Mutating an antibody Fv against Group-specific protein

The target is Group-specific protein, or possibly one domain of it. The site spans several helices and the loop at the end of the sequence.

Target sequence: MYSTLQYFFKAYCTLSVHEEEIAEAMKEFLEQEEQENIQNLQEELLHICEDEAWEEGCVLAAKYGNRIWSLEETKNHLEIFMQLLHTKKA

Starting Fv: VH: QVQLVQSGAEVKKPGASVKVSCKGSGYNFSYKMLHWVRQAPGQRLEWIGEILPILDLTKYNQKFKGRVTLTVDISASTAYMELSSLRSEDTAVYYCARLKLLFILDIWGQGTLVTVSS VL: DVVMTQSPLSLPVTPGEPASISCRSSQSVVYIRGYYGFNWYLQKPGQSPQLLIYGASKRFSGVPDRFSGSGSGTDFTLKISRVEAEDVGVYYCMQALQGPLTFGQGTKVEIK

A model of the two together, with the target as the first chain:
């Protein structure tokens, strides 16, 4: 269950957010959200990476983020998210 | 296949600058962080800094801040490390390394020997 | 800075025998749960470093299963169950949890 990632797509990846702005949407999530949500998202993304469950990411991006990503595109975006979330943690 | 290919060896005088290039191939260059690391003769590896190409986001080891600049040319899939005000103790092999994810520096360039001789 | 301390610094081995290298970090390198910003590298003579173990215990692709990593918190171990001639070189531990990324002193493994 990836409820925080679902929330991120729904709340931060609206139709007005262009593809090149997706990384900025994650930076906004970091600025706006409580530490608990940030940690929950870190754990969800790590779980996706561990299980190579990139198709789950595709489904969430399409269903809640209005974005049709390939598996490769999904992996690229989610990995950037993980890196940005880690950088903020310190 | 994922490769990082670096520019050739350099010999410099103290006070000069050097710019080492690192060309990535076989992966989406703009989405992966690149790290720069050096190794002086007989010494342990030393981290210089990192750059995330898609955001042009850099961090530097405080030891080198002010003397090192990391840049990228996304269209050429090439990263650059420029080190200025060279000293003899900057003689080292300089490596670029790709961050696959989080903490995993999985692919390293072949290294570029920079010799600073007085 | 997180200080990484390896022991031993020199490790002469007989082919076919096991080898063990320790690394201690001055602070925890735990990311989340049992995920560690801790890696082991091998630098063979004249070559760039190559990744052996990531996340303290996970073998990188193509690395023989005679290599294993273990540990938690601040104490980590690399084991080679049966050393081969191709395993000679300098082994480094590295932490990547916090900047600056820091490496151990290296352990030179050589055939005696």
């Amino acid at each position: 269950m990836y409820s925080t990632l679902q929330y991120f797509f729904k709340a931060y990846c609206t139709l007005s957010v262009h593809e090149e702005e997706i990384a900025e949407a994650m930076k906004e999530f970091l600025e706006q959200e409580e530490q608990e949500n940030i940690q929950n998202l870190q754990e969800e993304l790590l779980h996706i990476c561990e299980d190579e469950a990139w198709e789950e990411g595709c489904v969430l991006a399409a269903k809640y983020g209005n974005r049709i990503w390939s598996l490769e595109e999904t992996k690229n975006h989610l990995e950037i998210f993980m890196q940005l979330l880690h950088t903020k943690k310190a | 296949q994922v490769q990082l290919v670096q520019s050739g060896a350099e010999v410099k005088k103290p006070g000069a600058s050097v710019k080492v290039s690192c060309k990535g191939s076989g992966y989406n260059f703009s989405y992966k962080m690149l790290h720069w690391v050096r190794q002086a003769p007989g010494q342990r590896l030393e981290w210089i800094g990192e750059i995330l190409p898609i955001l042009d986001l850099t961090k530097y080891n405080q030891k080198f801040k002010g003397r090192v600049t990391l840049t990228v040319d996304i269209s050429a899939s090439t990263a650059y490390m420029e080190l200025s005000s060279l000293r003899s103790e900057d003689t080292a092999v300089y490596y670029c390394a790709r961050l696959k994810l989080l903490f995993i520096l999985d692919i390293w360039g072949q290294g570029t020997l920079v010799t600073v001789s007085s | 800075d997180v200080v990484m301390t390896q022991s031993p610094l020199s490790l002469p081995v007989t082919p076919g025998e096991p080898a063990s290298i320790s690394c201690r970090s001055s602070q925890s390198v735990v990311y989340i749960r049992g995920y560690y910003g801790f890696n082991w590298y091998l630098q063979k003579p004249g070559q760039s470093p190559q990744l052996l173990i990531y996340g303290a215990s996970k073998r990188f692709s193509g690395v023989p299963d005679r290599f294993s990593g273990s540990g938690s918190g601040t104490d980590f171990t690399l084991k080679i169950s049966r050393v081969e001639a191709e395993d000679v070189g300098v082994y480094y531990c590295m932490q990547a949890l916090q900047g600056p990324l820091t490496f151990g002193q290296g352990t030179k493994v050589e055939i005696k």

Binder residues are marked VH or VL, and unmarked residues belong to the target. Numbering is sequential along each chain, not by an antibody scheme. All structures and binding effects here come from computation rather than experiment.

At the start, VH Y31 lies against N76 and I80, VH K32 pairs with E79, and the third VH loop covers M82, Q83 and H86. The first VL loop runs along the helix from Q42 to E50.

1. Q: Quick sanity check on VH N28D and VH L57E with VL V30L and VL G99S: gain, loss, or wash? A: A predicted gain, and all four are kept. VH L57 only grazed L84, whereas the glutamate forms a salt bridge with K27. That charge pairing is a plausible cause, though it is not tested alone. VH residue 28 stays at the fringe of N76, and neither VL position has a lasting contact before or after.

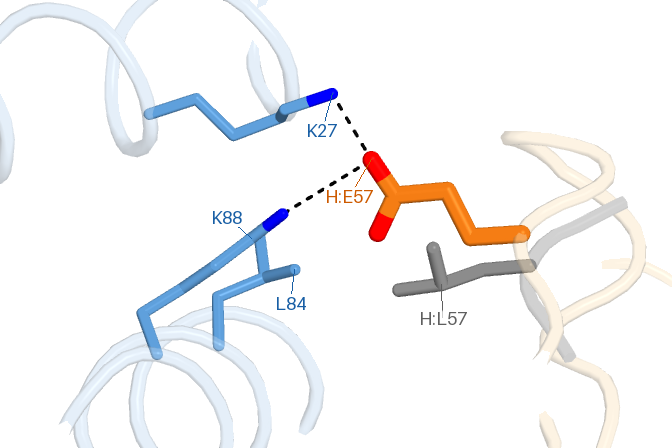
VH L57E near K27, L84 and K88, with the old side chain gray, the new one orange and target residues blue. Each close-up shows one of several predicted models, with close polar atoms joined by dashes; the description keeps to bonds found in a majority of the models.

2. Q: Could VH F103D with VL G37L weaken the interaction with the target? A: Unlikely; the pair should strengthen it, and both carry forward. VH residue 103 gives up its packing against H86, while the new VL leucine reaches that histidine where glycine could not. VL A96 also gains a backbone hydrogen bond to H86. The light chain seems to take over holding this residue, so the mutations may work together.

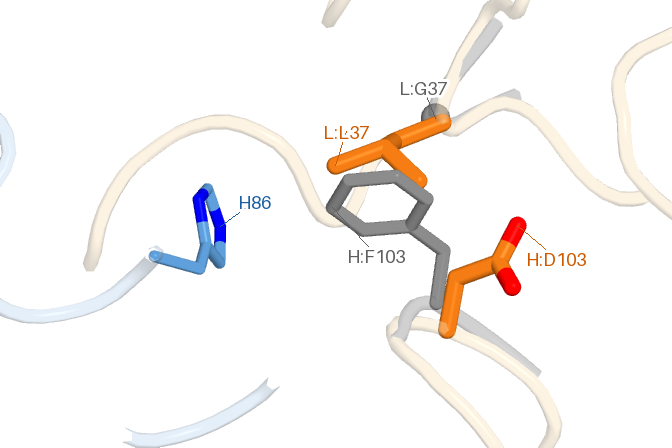
VH F103D and VL G37L beside target H86.

3. Q: Is binding worse or better with VH L99K, VH L101Y and VL L97V? A: Worse, by prediction, so the best design so far stands. The lysine trades packing on Q83 for a hydrogen bond. The tyrosine keeps C49 and reaches M82 and E50, but loses leucine's contacts with W54, E79 and Q83. VL residue 97 loses its backbone hydrogen bond to H86. The new polar contacts apparently fail to repay these losses.

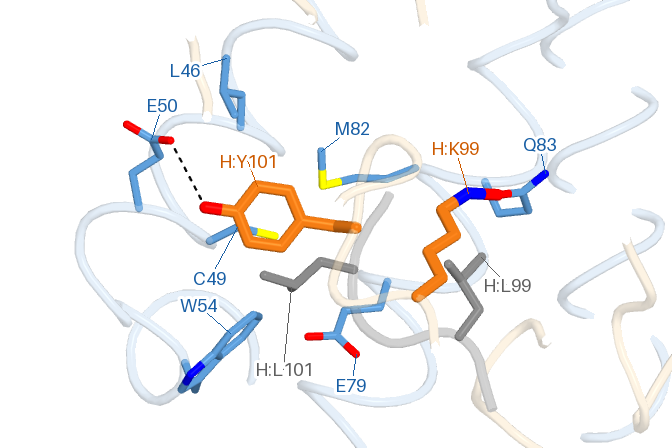
VH L101Y and VH L99K among target C49, E50, W54, E79, M82 and Q83.

4. Q: Would VH Y31A with VL A96G hurt how this binder sticks to the target? A: Yes, it's predicted to hurt badly, and both are dropped. The tyrosine spread across N76, H77 and I80; alanine only brushes I80, and VH L52 loses its hold there too. VL G96 retains the backbone bond to H86, which makes the missing aromatic ring the likelier explanation.

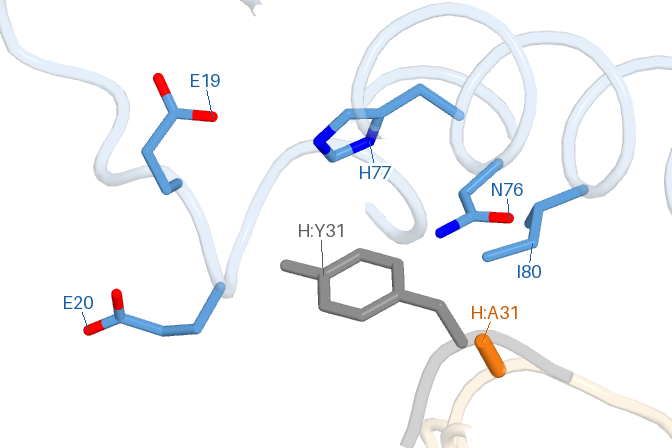
VH Y31A facing target N76, H77 and I80.

5. Q: Gain, loss, or wash for VH K32N with VL Y31E, VL Y35V and VL L97T? A: A large predicted loss, and nothing is kept. The variant cannot be placed reliably on the target, so its contacts are unknown. The old residues supplied a salt bridge to E79, hydrogen bonds to N76 and H86, and aromatic packing on L46 and H86. Disturbing both chains' footholds together may be too much.

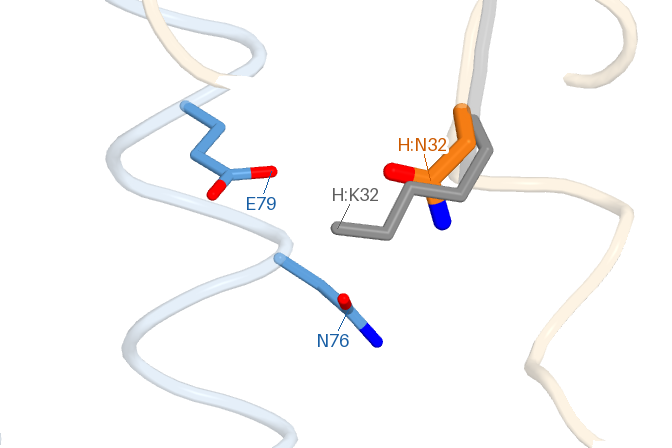
VH K32N near target N76 and E79, with the variant laid onto the earlier design's pose.

6. Q: Could VH Y31M, VH L52I, VH L55I and VL Y31H weaken the interaction? A: Yes, they likely weaken it greatly, and all are discarded. Again no dependable bound arrangement emerges. Previously, VH Y31 and VH L52 shared I80, VH L55 lay against A23, E24, K27 and L84, and VL Y31 covered L46 and H86. The VH replacements are all hydrophobic, hinting that shape matters too, but blame cannot be assigned.

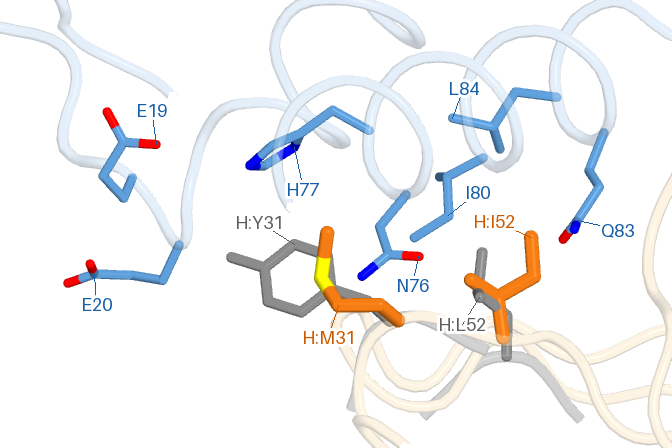
VH Y31M and VH L52I with target N76, H77, I80 and L84.

7. Q: Is binding worse or better with VH L99K and VL F38L? A: Much worse in the model, so neither stays. Leucine rested against Q83, which lysine scarcely reaches, and packing on K27 loosens elsewhere. A positive charge may be poorly accommodated here, consistent with trial 3. VL residue 38 has no regular target contact in either form, though it could affect how the loops are supported.

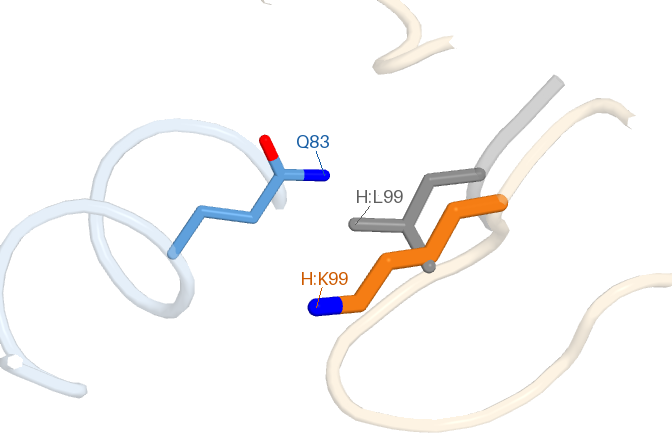
VH L99K next to target Q83.

8. Q: Would VH L99N with VL I32V and VL L97V hurt how the binder sticks? A: No, they should help, actually, and all three join the best design so far. The contacts at these positions don't explain it: VH N99 leaves Q83, VL V32 keeps Q42 and E43 but loses L46, and VL V97 gives up the backbone bond to H86. The interface may settle differently overall, since VH M33 now meets Q83, and in this design VH E50 and VH D103 form salt bridges with K88.

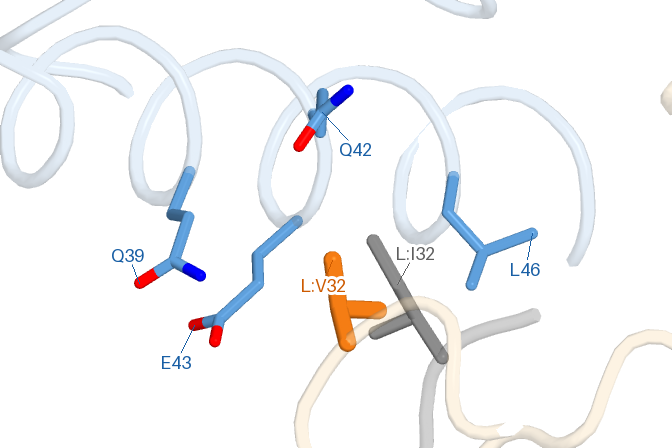
VL I32V alongside target Q39, Q42, E43 and L46.

9. Q: Quick check on VH Y31A, VH I54L, VH L101W and VL L101Y: gain, loss, or wash? A: A heavy computed loss, and the set is dropped. Alanine keeps N76 but loses I80 and the backbone bond to Q83. Tryptophan meets the same C49, E79 and M82 as leucine did, and the other two positions remain marginal. The VH E50 bridge to K88 also goes. Losing the tyrosine is a reasonable suspect, as in trial 4.

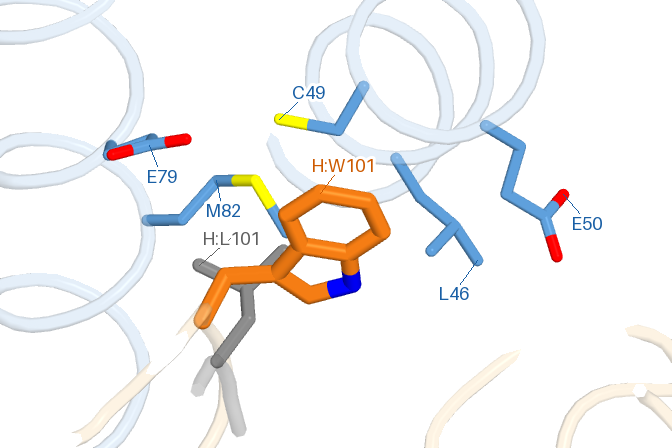
VH L101W against target C49, E79 and M82.

10. Q: Could VH L102I with VH D103G weaken the interaction? A: Yes, they likely weaken it, and neither is kept. Isoleucine preserves the packing on M82 and H86. Glycine, however, has no side chain to pair with K88 and hardly reaches H86. VH E50 and VL S99 lose their bonds to K88 as well, suggesting that the aspartate helps organize the contacts around this lysine.

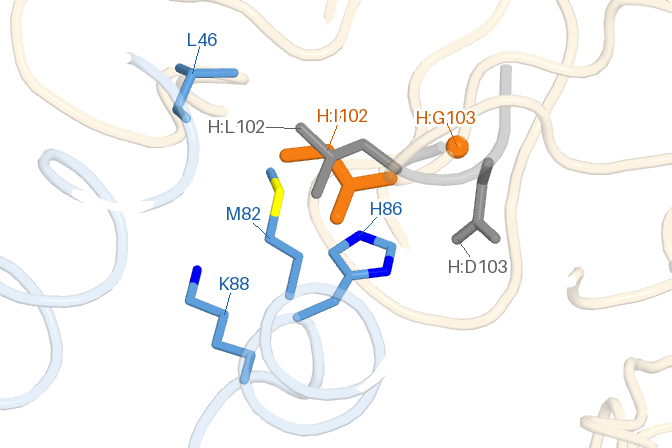
VH L102I and VH D103G near target M82, H86 and K88.

11. Q: Is binding worse or better with VH L101F, VL Y31D and VL S99T? A: It is expected to be far worse, so none carries forward. Phenylalanine keeps leucine's partners, and threonine packs against K88 while hydrogen bonding to the K89 backbone. The aspartate largely loses tyrosine's contact with Q42, and VH Y31 slips off I80. Exchanging a ring for a negative charge near a helix bearing E43 and E50 may be costly.

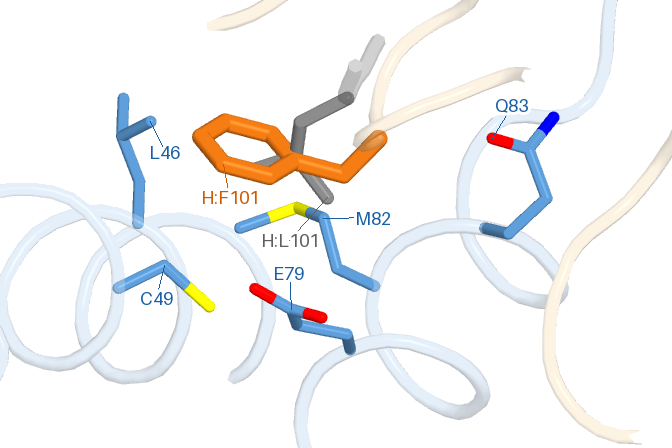
VH L101F among target L46, C49, E79, M82 and Q83.

12. Q: Would VH D103W with VL L101D hurt the binder's hold on the target? A: Yes, it's predicted to hurt a great deal, and both are rejected. Tryptophan loses the packing on H86 and the salt bridge to K88, merely skimming M82. The new VL aspartate does not take over that bridge, and even leucine's faint touch on K88 disappears. The negative charge probably has to sit in a particular place.

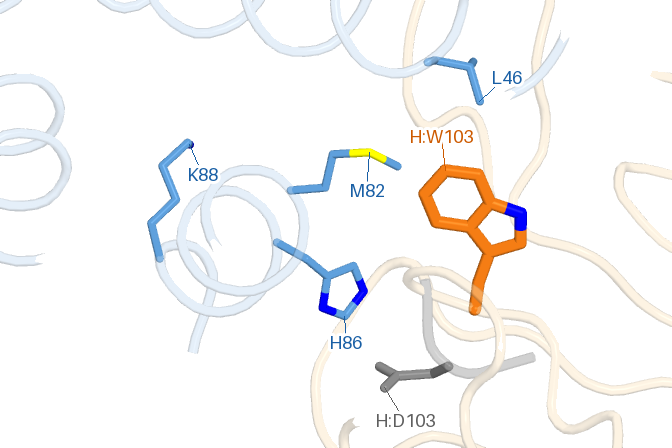
VH D103W with target M82, H86 and K88.

13. Q: Gain, loss, or wash for VH Y31A, VH D103G and VL K58R? A: A large modelled loss, leaving the best design so far unchanged. Arginine maintains lysine's salt bridge with target E50, as a like-for-like charge swap often does. Alanine sheds the packing on N76 and I80, while glycine removes the bridge to K88. The damage probably comes from the VH mutations, in unknown proportions.

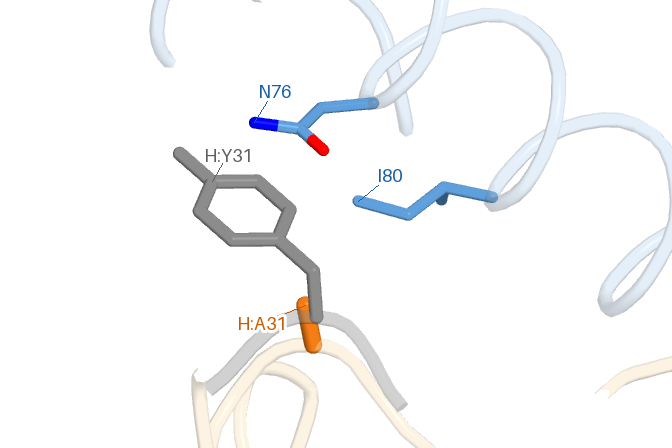
VH Y31A beside target N76 and I80.

14. Q: Could VL Y31M with VL A96G weaken the interaction? A: Yes, they are expected to weaken it sharply, and neither stays. Methionine makes only glancing contact with Q42, where tyrosine packed, and glycine keeps the backbone bond to H86. The lost ring may matter, but so may a more flexible loop: VL A96G also appears in trial 4, and neither trial separates it from its partner.

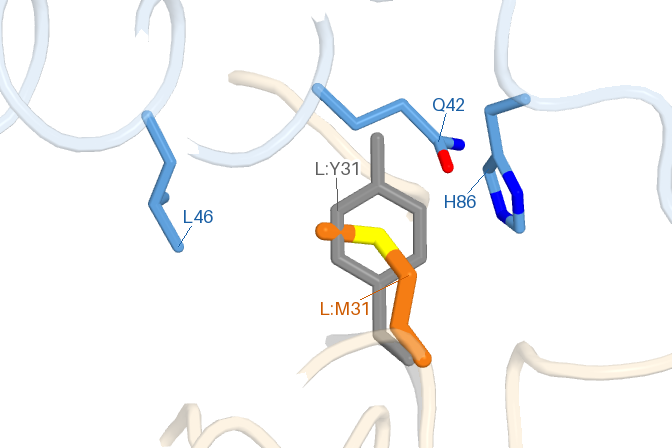
VL Y31M near target Q42, L46 and H86.

15. Q: Is binding worse or better with VH I54V and VL S99G? A: Neither; it is predicted to be about unchanged, and the pair is not adopted. VH residue 54 sits at the edge of I80 either way. VL residue 99 bonds to K88 backbone to backbone, which glycine can do as well as serine. Both side chains appear to tolerate this trimming.

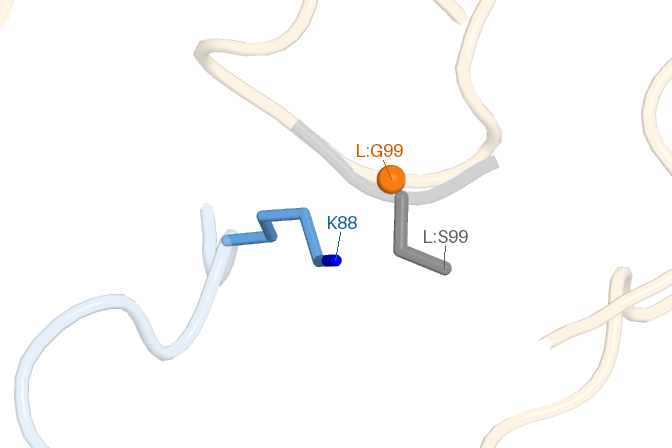
VL S99G next to target K88.

16. Q: Would VH Y31L and VH K32N with VL Y35L and VL Q98E hurt how the binder sticks? A: Yes, they're predicted to hurt severely, and all are dropped. VH L31 holds N76 but not I80 or Q83, and neutral asparagine forfeits the salt bridge to E79. VL L35 still meets L46, and VL E98 settles against A90. The lost contacts point toward the VH pair, without isolating either mutation.

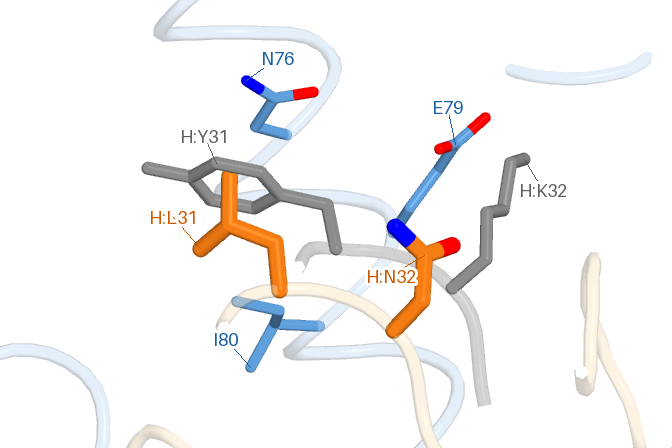
VH Y31L and VH K32N facing target N76, E79 and I80.

17. Q: Quick sanity check on VH Y31A, VH D103V and VL V29L: gain, loss, or wash? A: A large predicted loss, and none is kept. Alanine retains only N76, and valine loses K88 and most of its contact with H86. VL residue 29 has no stable contact in either form. The second VH loop gains packing on E24, I80 and L84, but this seems unable to replace the ring and the charge.

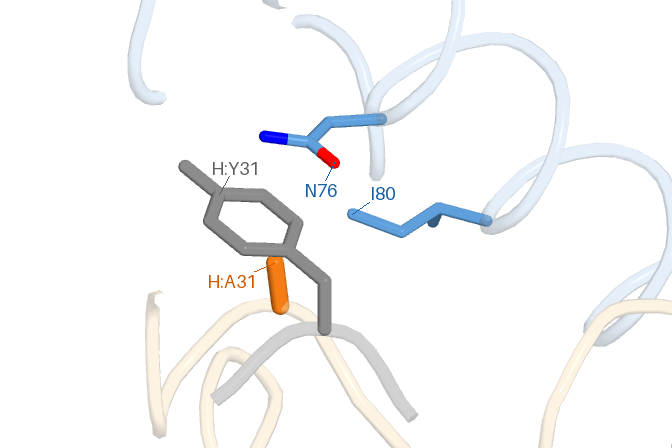
VH Y31A with target N76 and I80.

The best design overall comes from trial 8 and is predicted to bind far better than the start. Its VH carries N28D, L57E, L99N and F103D, and its VL carries V30L, I32V, G37L, L97V and G99S. Its interface is modelled with confidence.

Final Fv: VH: QVQLVQSGAEVKKPGASVKVSCKGSGYDFSYKMLHWVRQAPGQRLEWIGEILPILDETKYNQKFKGRVTLTVDISASTAYMELSSLRSEDTAVYYCARNKLLDILDIWGQGTLVTVSS VL: DVVMTQSPLSLPVTPGEPASISCRSSQSVLYVRGYYLFNWYLQKPGQSPQLLIYGASKRFSGVPDRFSGSGSGTDFTLKISRVEAEDVGVYYCMQAVQSPLTFGQGTKVEIK

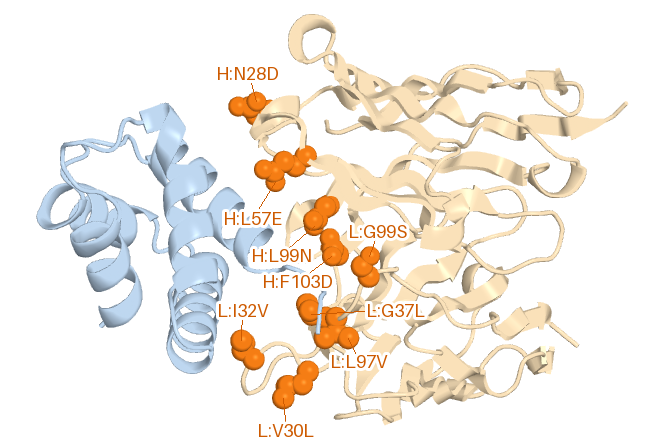
The whole final complex, with the target pale blue, the binder pale orange and side chains that differ from the start as orange spheres.

What does this target want from a binder? Along its helices, the predictions favor tyrosine at VH 31 over N76 and I80, with leucines at VH 52 on I80, VH 55 on A23 and L84, and VH 101 and VH 102 around M82. VL Y31, VL V32 and VL Y35 cover Q42, E43 and L46. Complementary charges surround this packing: VH K32 with E79, VH E57 with K27, and VL K58 with target E50.

At the terminal loop, the predictions favor acidic VH E50 and VH D103 around K88, leucine at VL 37 against H86, and backbone hydrogen bonds from VL 96 and VL 99. Smaller side chains seem acceptable at VH 54 and VL 99.

They disfavor designs that replace the tyrosine at position 31 of either chain, remove the charge at VH 32 or VH 103, or put lysine at VH 99, an aromatic ring at VH 101 or glycine at VL 96. Each of these changes comes with other mutations, so they are recurring patterns rather than isolated effects.